# Side-chain changes in a minibinder against a GlnR/MerR family regulator

The target was a GlnR/MerR family transcription regulator from Listeriaceae.

Target sequence: MYRIGEFAEMTGLTKETLRYYAQIELLTPVFVEPRNKYSYYDNNSFLVARLLVYLRRFDFSIQEMLMVVHDRSLDELEEILKEKKVALRQQIVDTEAIISEIDGFLEMEE

Starting binder sequence: DDDDDDDDDDDDDDEEIEEKLLELIEAALGGDEEAARKFLELADENPPFLQRVAEAMPPGMFILFAWLVKMFLQ

This is the structural model for those sequences.
């Protein structure tokens, strides 16, 4: 069992994010101590938390993450991942276009 | 106290635990639901190794493994 402070350090999430995830039932503590109200997490919680960190890195929305955690469809997870991959490839194209615009400006300064 | 001139091999045991965790991950990725349960049991007995193994995995492999554990052990 991990307290929320230790769990935040282990996962790279903030305590504020963990409280929000508990509020929206995306990731809930396995136990809340009645005397001090501390939230506790276990190793299964760690796997889910790290999964969510990767999904956020891939620009999943809260709703997409809720679907991944609560639905049993690998096909839906794969379809969202494909969409995020397409979006990232478009960002690369856009960024390369900006670099070319800068190169054009720099070439005018001969 | 006593006869502690015997040497410690804790680092070798640590590497065996990590190898077992990785083997269980591969089995779970192959569809072995019991391997997912054994992974969590071994991780519970050896708390420091879960984070190390998770950090060593490629992200795609971790995502699939974590998702499968969630689905298997709901």

All structures and outcomes described here were predicted by a model rather than measured, and real binding may differ.

(1) The first candidate changed the binder from D to Y at position 44, F to Y at position 65 and W to K at position 67. D44 had hydrogen-bonded to target N43, F65 had rested on target L47, and W67 had covered target R72, S73, L74 and L77. The modelled interface deteriorated sharply, and the starting design remained the current lead. The binder could not be placed reliably. A charged lysine among leucines may have been costly, although the changes were not separated.

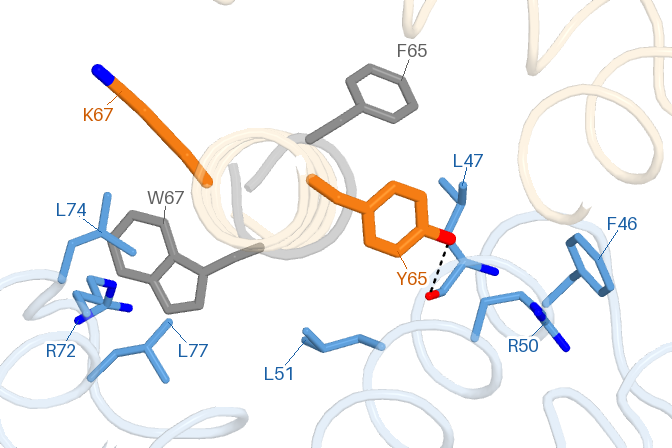
W to K at position 67 and F to Y at position 65 near target L47, L74 and L77, with old side chains gray, new ones orange and target residues blue. Each close-up shows one of several predicted models, with close polar atoms joined by dashes; the text follows the consensus of the predictions, so the two can differ.

(2) D to E at position 4 altered a binder loop residue with no stable target contact. The change was predicted to be harmless but brought no gain and was not kept. Glutamate likewise found no lasting partner, which probably explains the indifference.

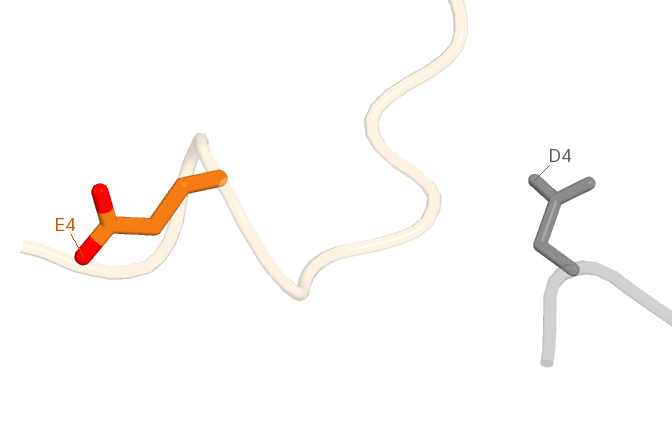
D to E at position 4, with the old binder overlaid on the new pose and no target residue close enough to draw.

(3) P to V at position 59 was paired with F to L at position 65, replacing contacts with target Y54 and L47, respectively. The pair was predicted to weaken binding greatly and was dropped. No dependable arrangement emerged, so it is only an inference that one or both rings were needed for a close fit.

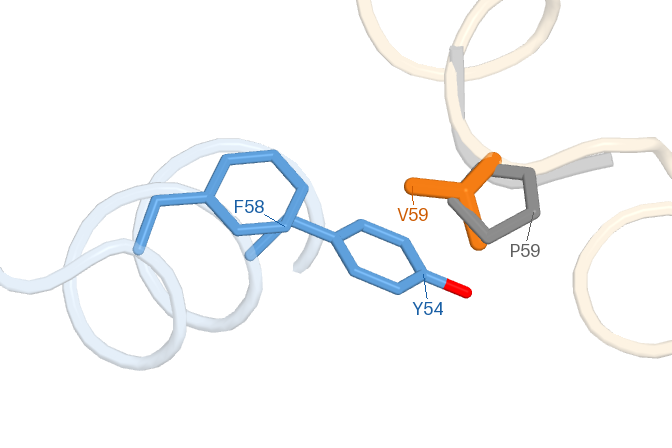
P to V at position 59 beside target Y54 and F58.

(4) The next candidate combined F to L at position 39 with L to F at position 50. Binder F39 had touched target L47, while L50 lay against target N43 and F46. The modelled interaction got much weaker, and neither change was retained. The binder's placement was uncertain; phenylalanine may have crowded the site at position 50.

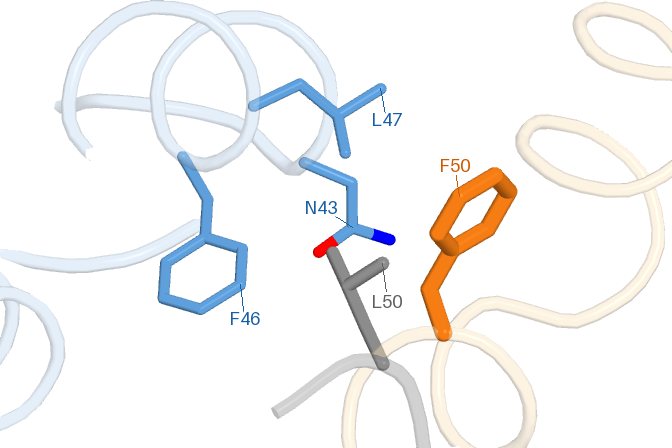
L to F at position 50 among target N43, F46 and L47.

(5) L to R at position 64, in the binder's fourth helix, replaced a leucine that only grazed target L74. The modelled interface improved, and this candidate became the current lead. R64 formed a salt bridge with target E78, so the gain probably came from exchanging a marginal nonpolar contact for a pairing of opposite charges.

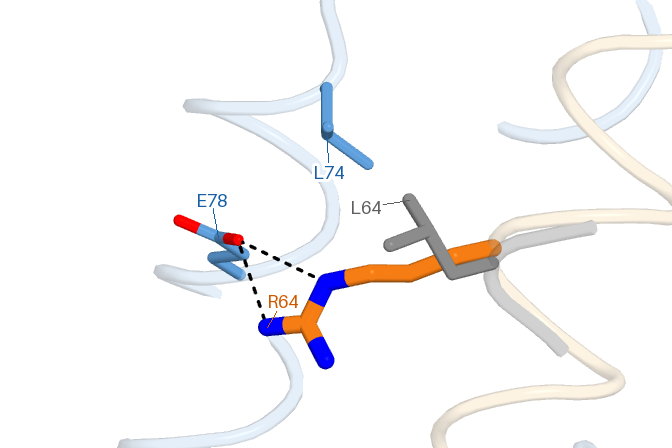
L to R at position 64 beside target L74 and E78.

(6) Q to R at position 51 came with K to H at position 70. The glutamine had contacted target M10 and F46, and the lysine target V69. Together they were predicted to strengthen binding, and both were carried forward. R51 stayed against target M10, while binder H70 met target V48 and V69 and hydrogen-bonded to the latter's backbone. Binder M71 also gained contact with target V69 and R72. Histidine's compact ring plausibly suited a site offering both nonpolar surface and a polar backbone, but its share of the gain was not isolated.

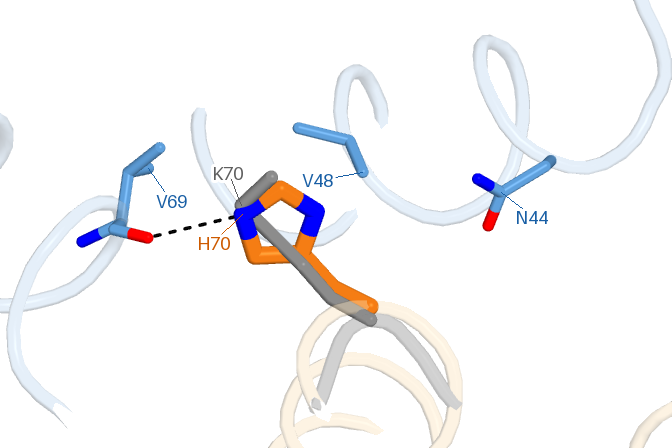
K to H at position 70 near target N44, V48 and V69.

(7) This candidate introduced I to V at position 63 and W to A at position 67. I63 had sat against target L51, Y54 and F58; W67 had contacted target R72, S73, L74 and L77 and hydrogen-bonded to the backbone of target V68. The modelled interaction got stronger, making this the current lead. V63 touched target L51, Y54 and L77, whereas A67 only brushed nearby leucines. Binder L68 now reached target L74, and M71 traded target V69 for S73. The smaller side chains may together have let the helix settle more comfortably.

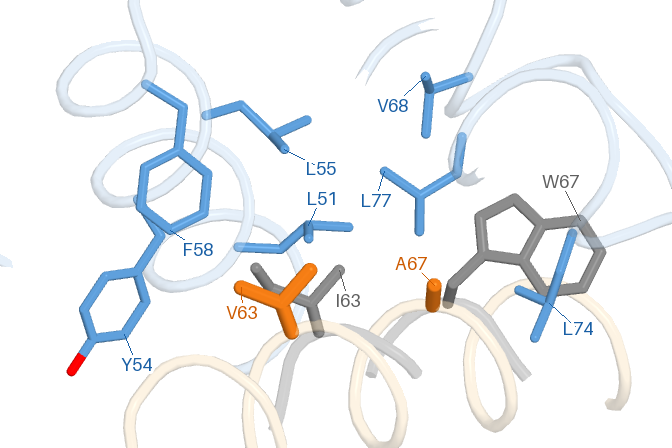
W to A at position 67 and I to V at position 63 among target L51, Y54, F58, L74 and L77.

(8) L to Q at position 40 replaced a residue of the binder's second helix that lay across target N43 and N44. It was predicted to be very harmful, and leucine stayed. Although Q40 hydrogen-bonded to target N44, binder F65 and A66 both lost contact with target L47. The new bond apparently could not repay the lost packing, even beside polar target residues.

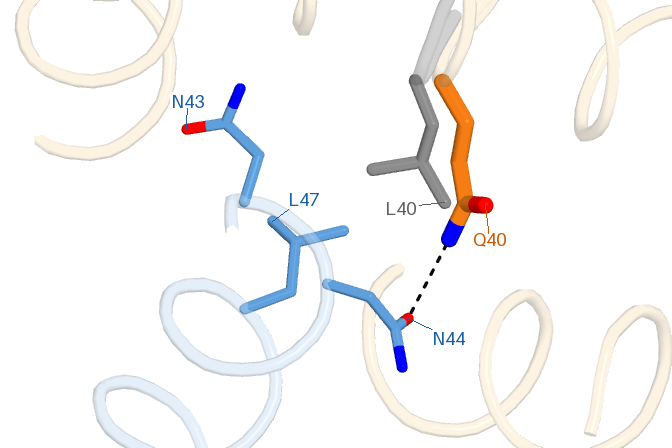
L to Q at position 40 near target N43, N44 and L47.

(9) Three changes were made together: E to Q at position 26, E to G at position 55 and M to I at position 71. Neither glutamate had a persistent target contact, while M71 touched target R72 and S73. The set was predicted to be helpful and entered the current lead. I71 kept both contacts and added target L74, though binder A54 lost target F46. Branched isoleucine may have fitted the leucine surface better, but removing two negative charges from an acidic binder could also have contributed.

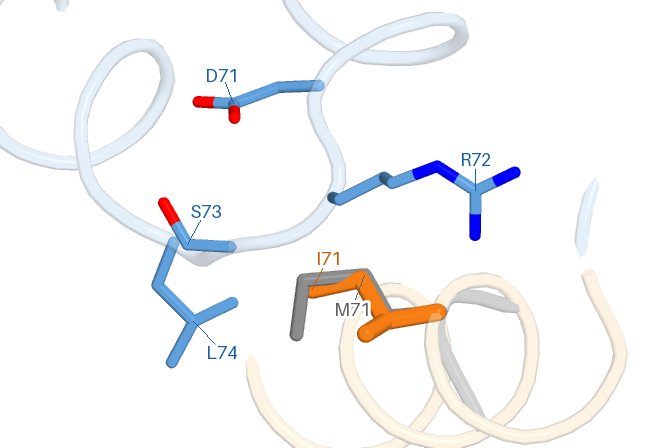
M to I at position 71 beside target R72, S73 and L74.

(10) L to M at position 50 exchanged the leucine resting on target N43 and F46 for a longer, more flexible chain. The modelled interface deteriorated markedly, and the change was discarded. M50 kept those partners and reached target L47, while binder V63 lost target L77. This suggested that the extra contact came with a poorer fit elsewhere.

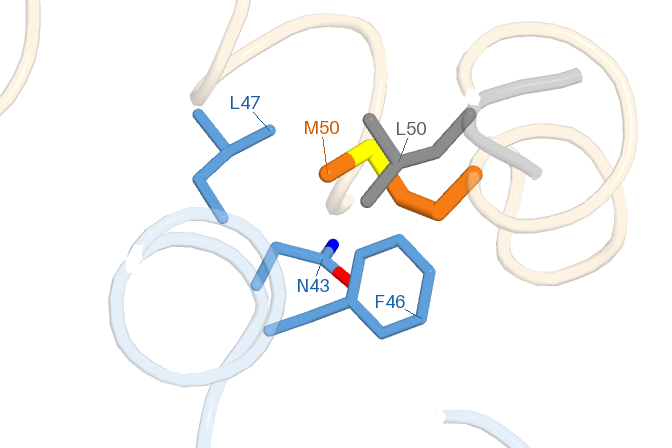
L to M at position 50 among target N43, F46 and L47.

(11) D to E at position 3 and E to A at position 18 accompanied R to L at position 51. Of the old residues, only R51 consistently touched the target, at M10 and F46. Predicted binding was essentially unchanged, so the current lead stood. Binder L51 met the same residues, implying that packing mattered more here than positive charge.

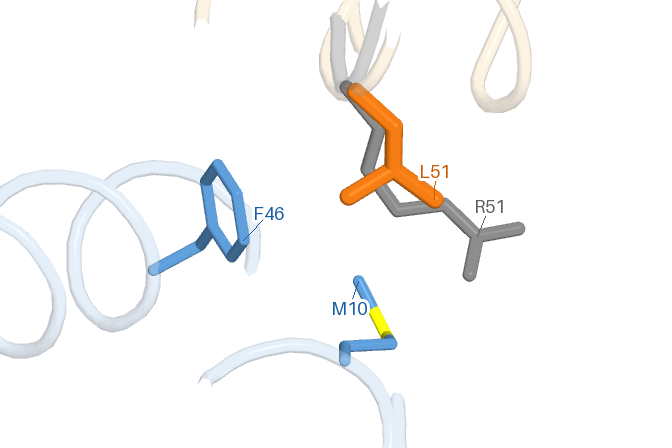
R to L at position 51 beside target M10 and F46.

(12) L to M at position 50 and R to L at position 51 were combined with Q to N at position 74. Binder L50 and R51 had between them covered target M10, N43 and F46, and Q74 had hydrogen-bonded to the backbone of target V69 and D71. The modelled interaction got far weaker, and the candidate was set aside. N74 instead lay against target R72, bonding to it through its own backbone, and M50 again reached target L47. Binder V63, R64 and H70 lost target L77, L74 and V48, respectively. Asparagine may have been too short to preserve glutamine's bonds.

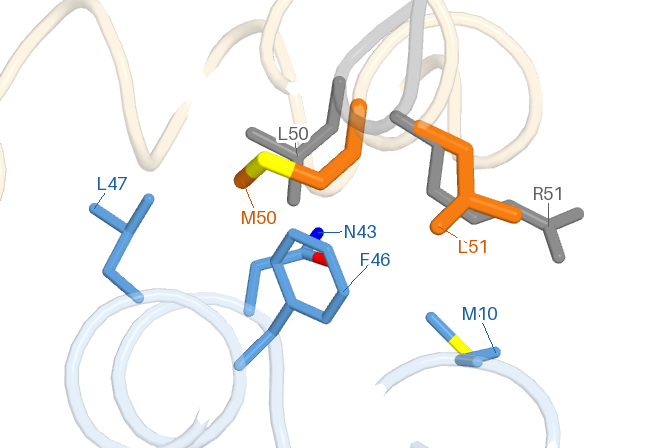
L to M at position 50 and R to L at position 51 near target M10, N43, F46 and L47.

(13) L to M at position 50 and R to L at position 51 were then tried as a pair, replacing the same contacts with target M10, N43 and F46. The modelled interface held about level, and the current lead was retained. Both residues kept their predecessors' partners, with M50 not extending to target L47. Comparison with candidate 12 implicated the asparagine at position 74 in that loss. Comparison with candidate 10 suggested that tolerance of methionine depended on its neighbour.

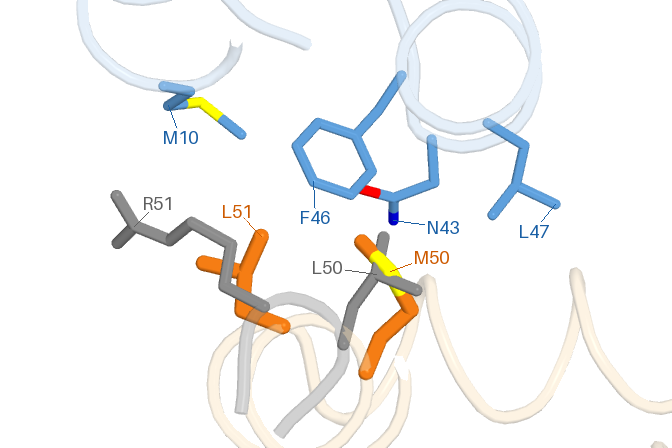
L to M at position 50 and R to L at position 51 with target M10, N43, F46 and L47.

(14) L to I at position 50 was joined by V to W at position 63. L50 had touched target N43 and F46, and V63 target L51, Y54, F58 and L77. These changes were predicted to weaken binding severely and were rejected. I50 added target L47, and W63 exchanged target L77 for L81. Despite gains that included a salt bridge from binder R51 to target E6, binder F62 lost target Y54 and R64 lost target L74. Tryptophan's bulk, isoleucine's branching or both may have displaced the binder.

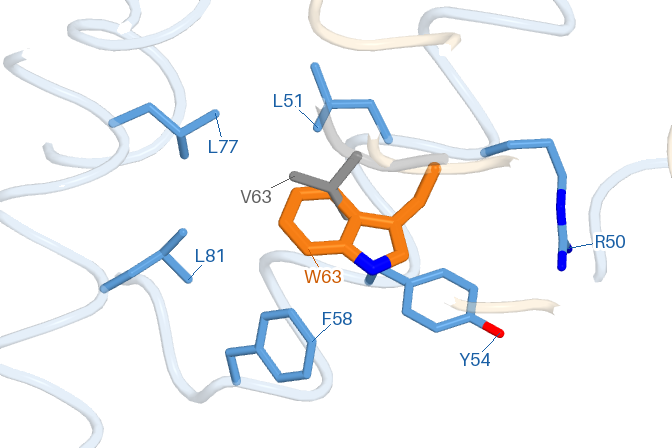
V to W at position 63 among target L51, Y54, F58, L77 and L81.

(15) This candidate carried A to L at position 43, R to Q at position 51 and R to I at position 64. A43 had lightly touched target N43, R51 had contacted target M10 and F46, and R64 had engaged target L74 and E78. The modelled interface deteriorated greatly, leaving the current lead in place. No reliable complex was obtained. Isoleucine cannot form the salt bridge, which was a likely cost, though crowding at position 43 was also possible.

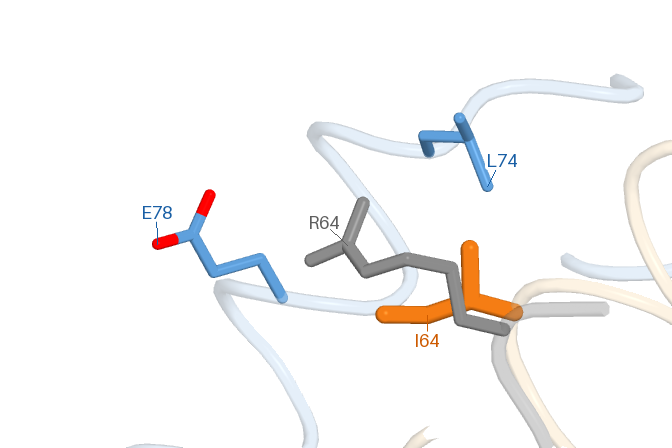
R to I at position 64 beside target L74 and E78.

(16) Near the binder's C-terminus came L to I at position 68, I to R at position 71 and Q to M at position 74. L68 had touched target L74, I71 had spanned target R72 to L74, and Q74 had bonded to the target backbone. The combination was predicted to be strongly harmful and was not adopted. I68 and R71 both contacted target L74, but R71 lacked the contacts with target R72 and S73, and M74 merely rested on R72. Lost hydrogen bonds and repulsion between the arginines were both plausible causes.

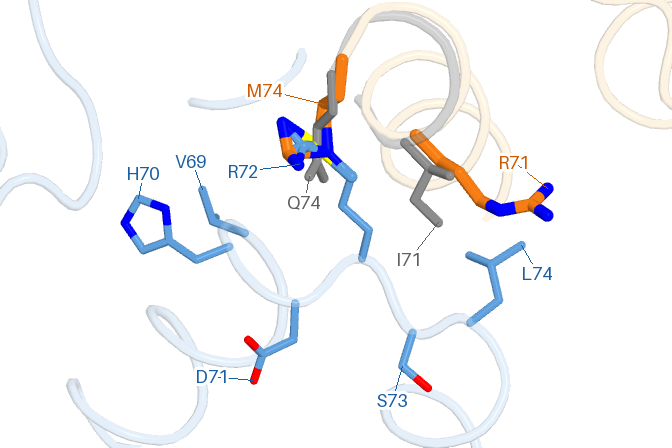
I to R at position 71 and Q to M at position 74 along target V69 to L74.

(17) F to M at position 62 was paired with L to Q at position 73. F62 had lain against target L47, R50 and Y54, while L73 skimmed target N44. The modelled interaction stayed about as strong, and the current lead was unchanged. M62 retained target R50 and Y54, and Q73 remained peripheral. New contacts from binder A54 to target F46 and from A66 to target L51 may have offset the missing ring.

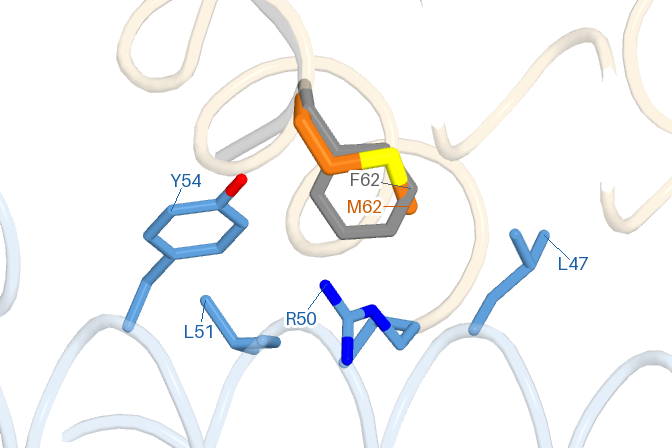
F to M at position 62 near target L47, R50, L51 and Y54.

(18) F to Y at position 62 and A to D at position 67 replaced the ring on target L47, R50 and Y54 and the alanine bordering target L51, L74 and L77. Binding was predicted to weaken drastically, so both were dropped. The binder had no well-defined placement. Burying aspartate's charge among leucines was a likely penalty, echoing the lysine in candidate 1, but tyrosine's hydroxyl could also have interfered.

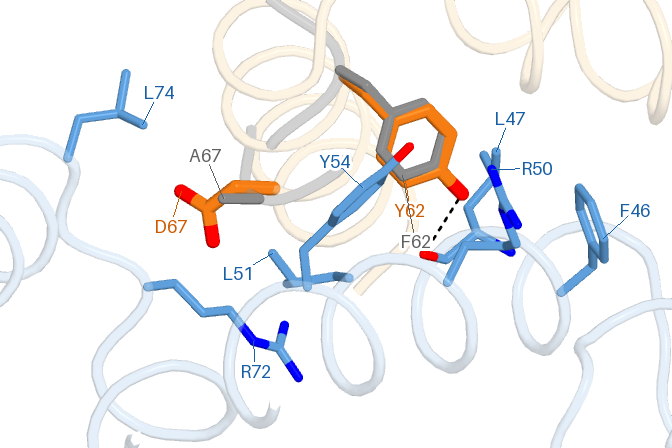
F to Y at position 62 and A to D at position 67 near target L47, R50, L51, Y54 and L74.

(19) P to L at position 59 came with H to Y at position 70. P59 had touched target Y54, and binder H70 had contacted target V48 and V69, hydrogen-bonding to the latter's backbone. The modelled interaction got much weaker, and neither change was kept. New contacts could not be assigned with confidence. Tyrosine may have been too large, or the proline may have mattered, since its replacement also accompanied the loss in candidate 3.

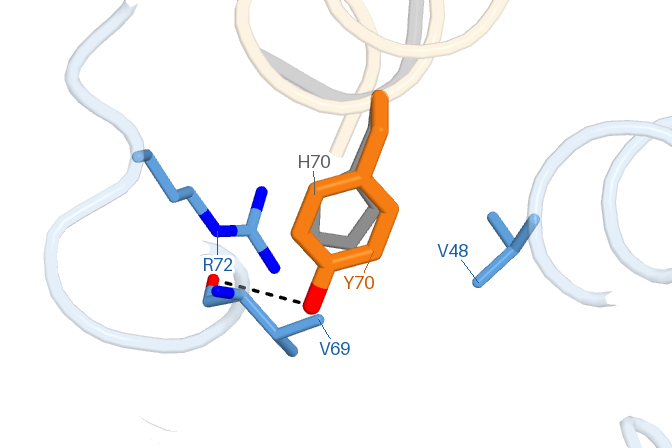
H to Y at position 70 near target V48, V69 and R72.

The best design overall was candidate 9, which also carried the changes from candidates 5, 6 and 7. Its interface was modelled with confidence and was greatly improved over that of the starting design.

Final binder sequence: DDDDDDDDDDDDDDEEIEEKLLELIQAALGGDEEAARKFLELADENPPFLRRVAGAMPPGMFVRFAALVHIFLQ

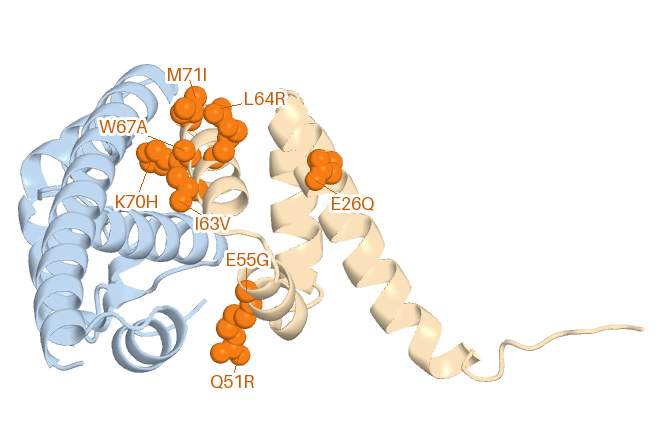
The final complex, with the target pale blue, the binder pale orange and side chains that differ from the start as orange spheres.

The predictions favoured a binder whose fourth helix laid nonpolar side chains along target L47, L51, Y54, F58, L74 and L77. Binder P59, F62, V63, F65, A66, L68, V69 and I71 supplied this surface, with small residues preferred jointly at positions 63 and 67 and methionine tolerated at 62. Polar anchors completed it: arginine at 64 for target E78, and histidine at 70 and glutamine at 74 for the target backbone. On the other helices, the favoured design kept leucines at 40 and 50, D44 bonded to target N43, and a side chain at 51 able to pack against target M10 and F46.

The predictions disfavoured glutamine at binder position 40, asparagine at 74 and most replacements at 50, even those that added contacts. Charge at 67, great bulk at 63, arginine at 71 and replacement of P59 or F65 also appeared best avoided, although that evidence came only from combined changes.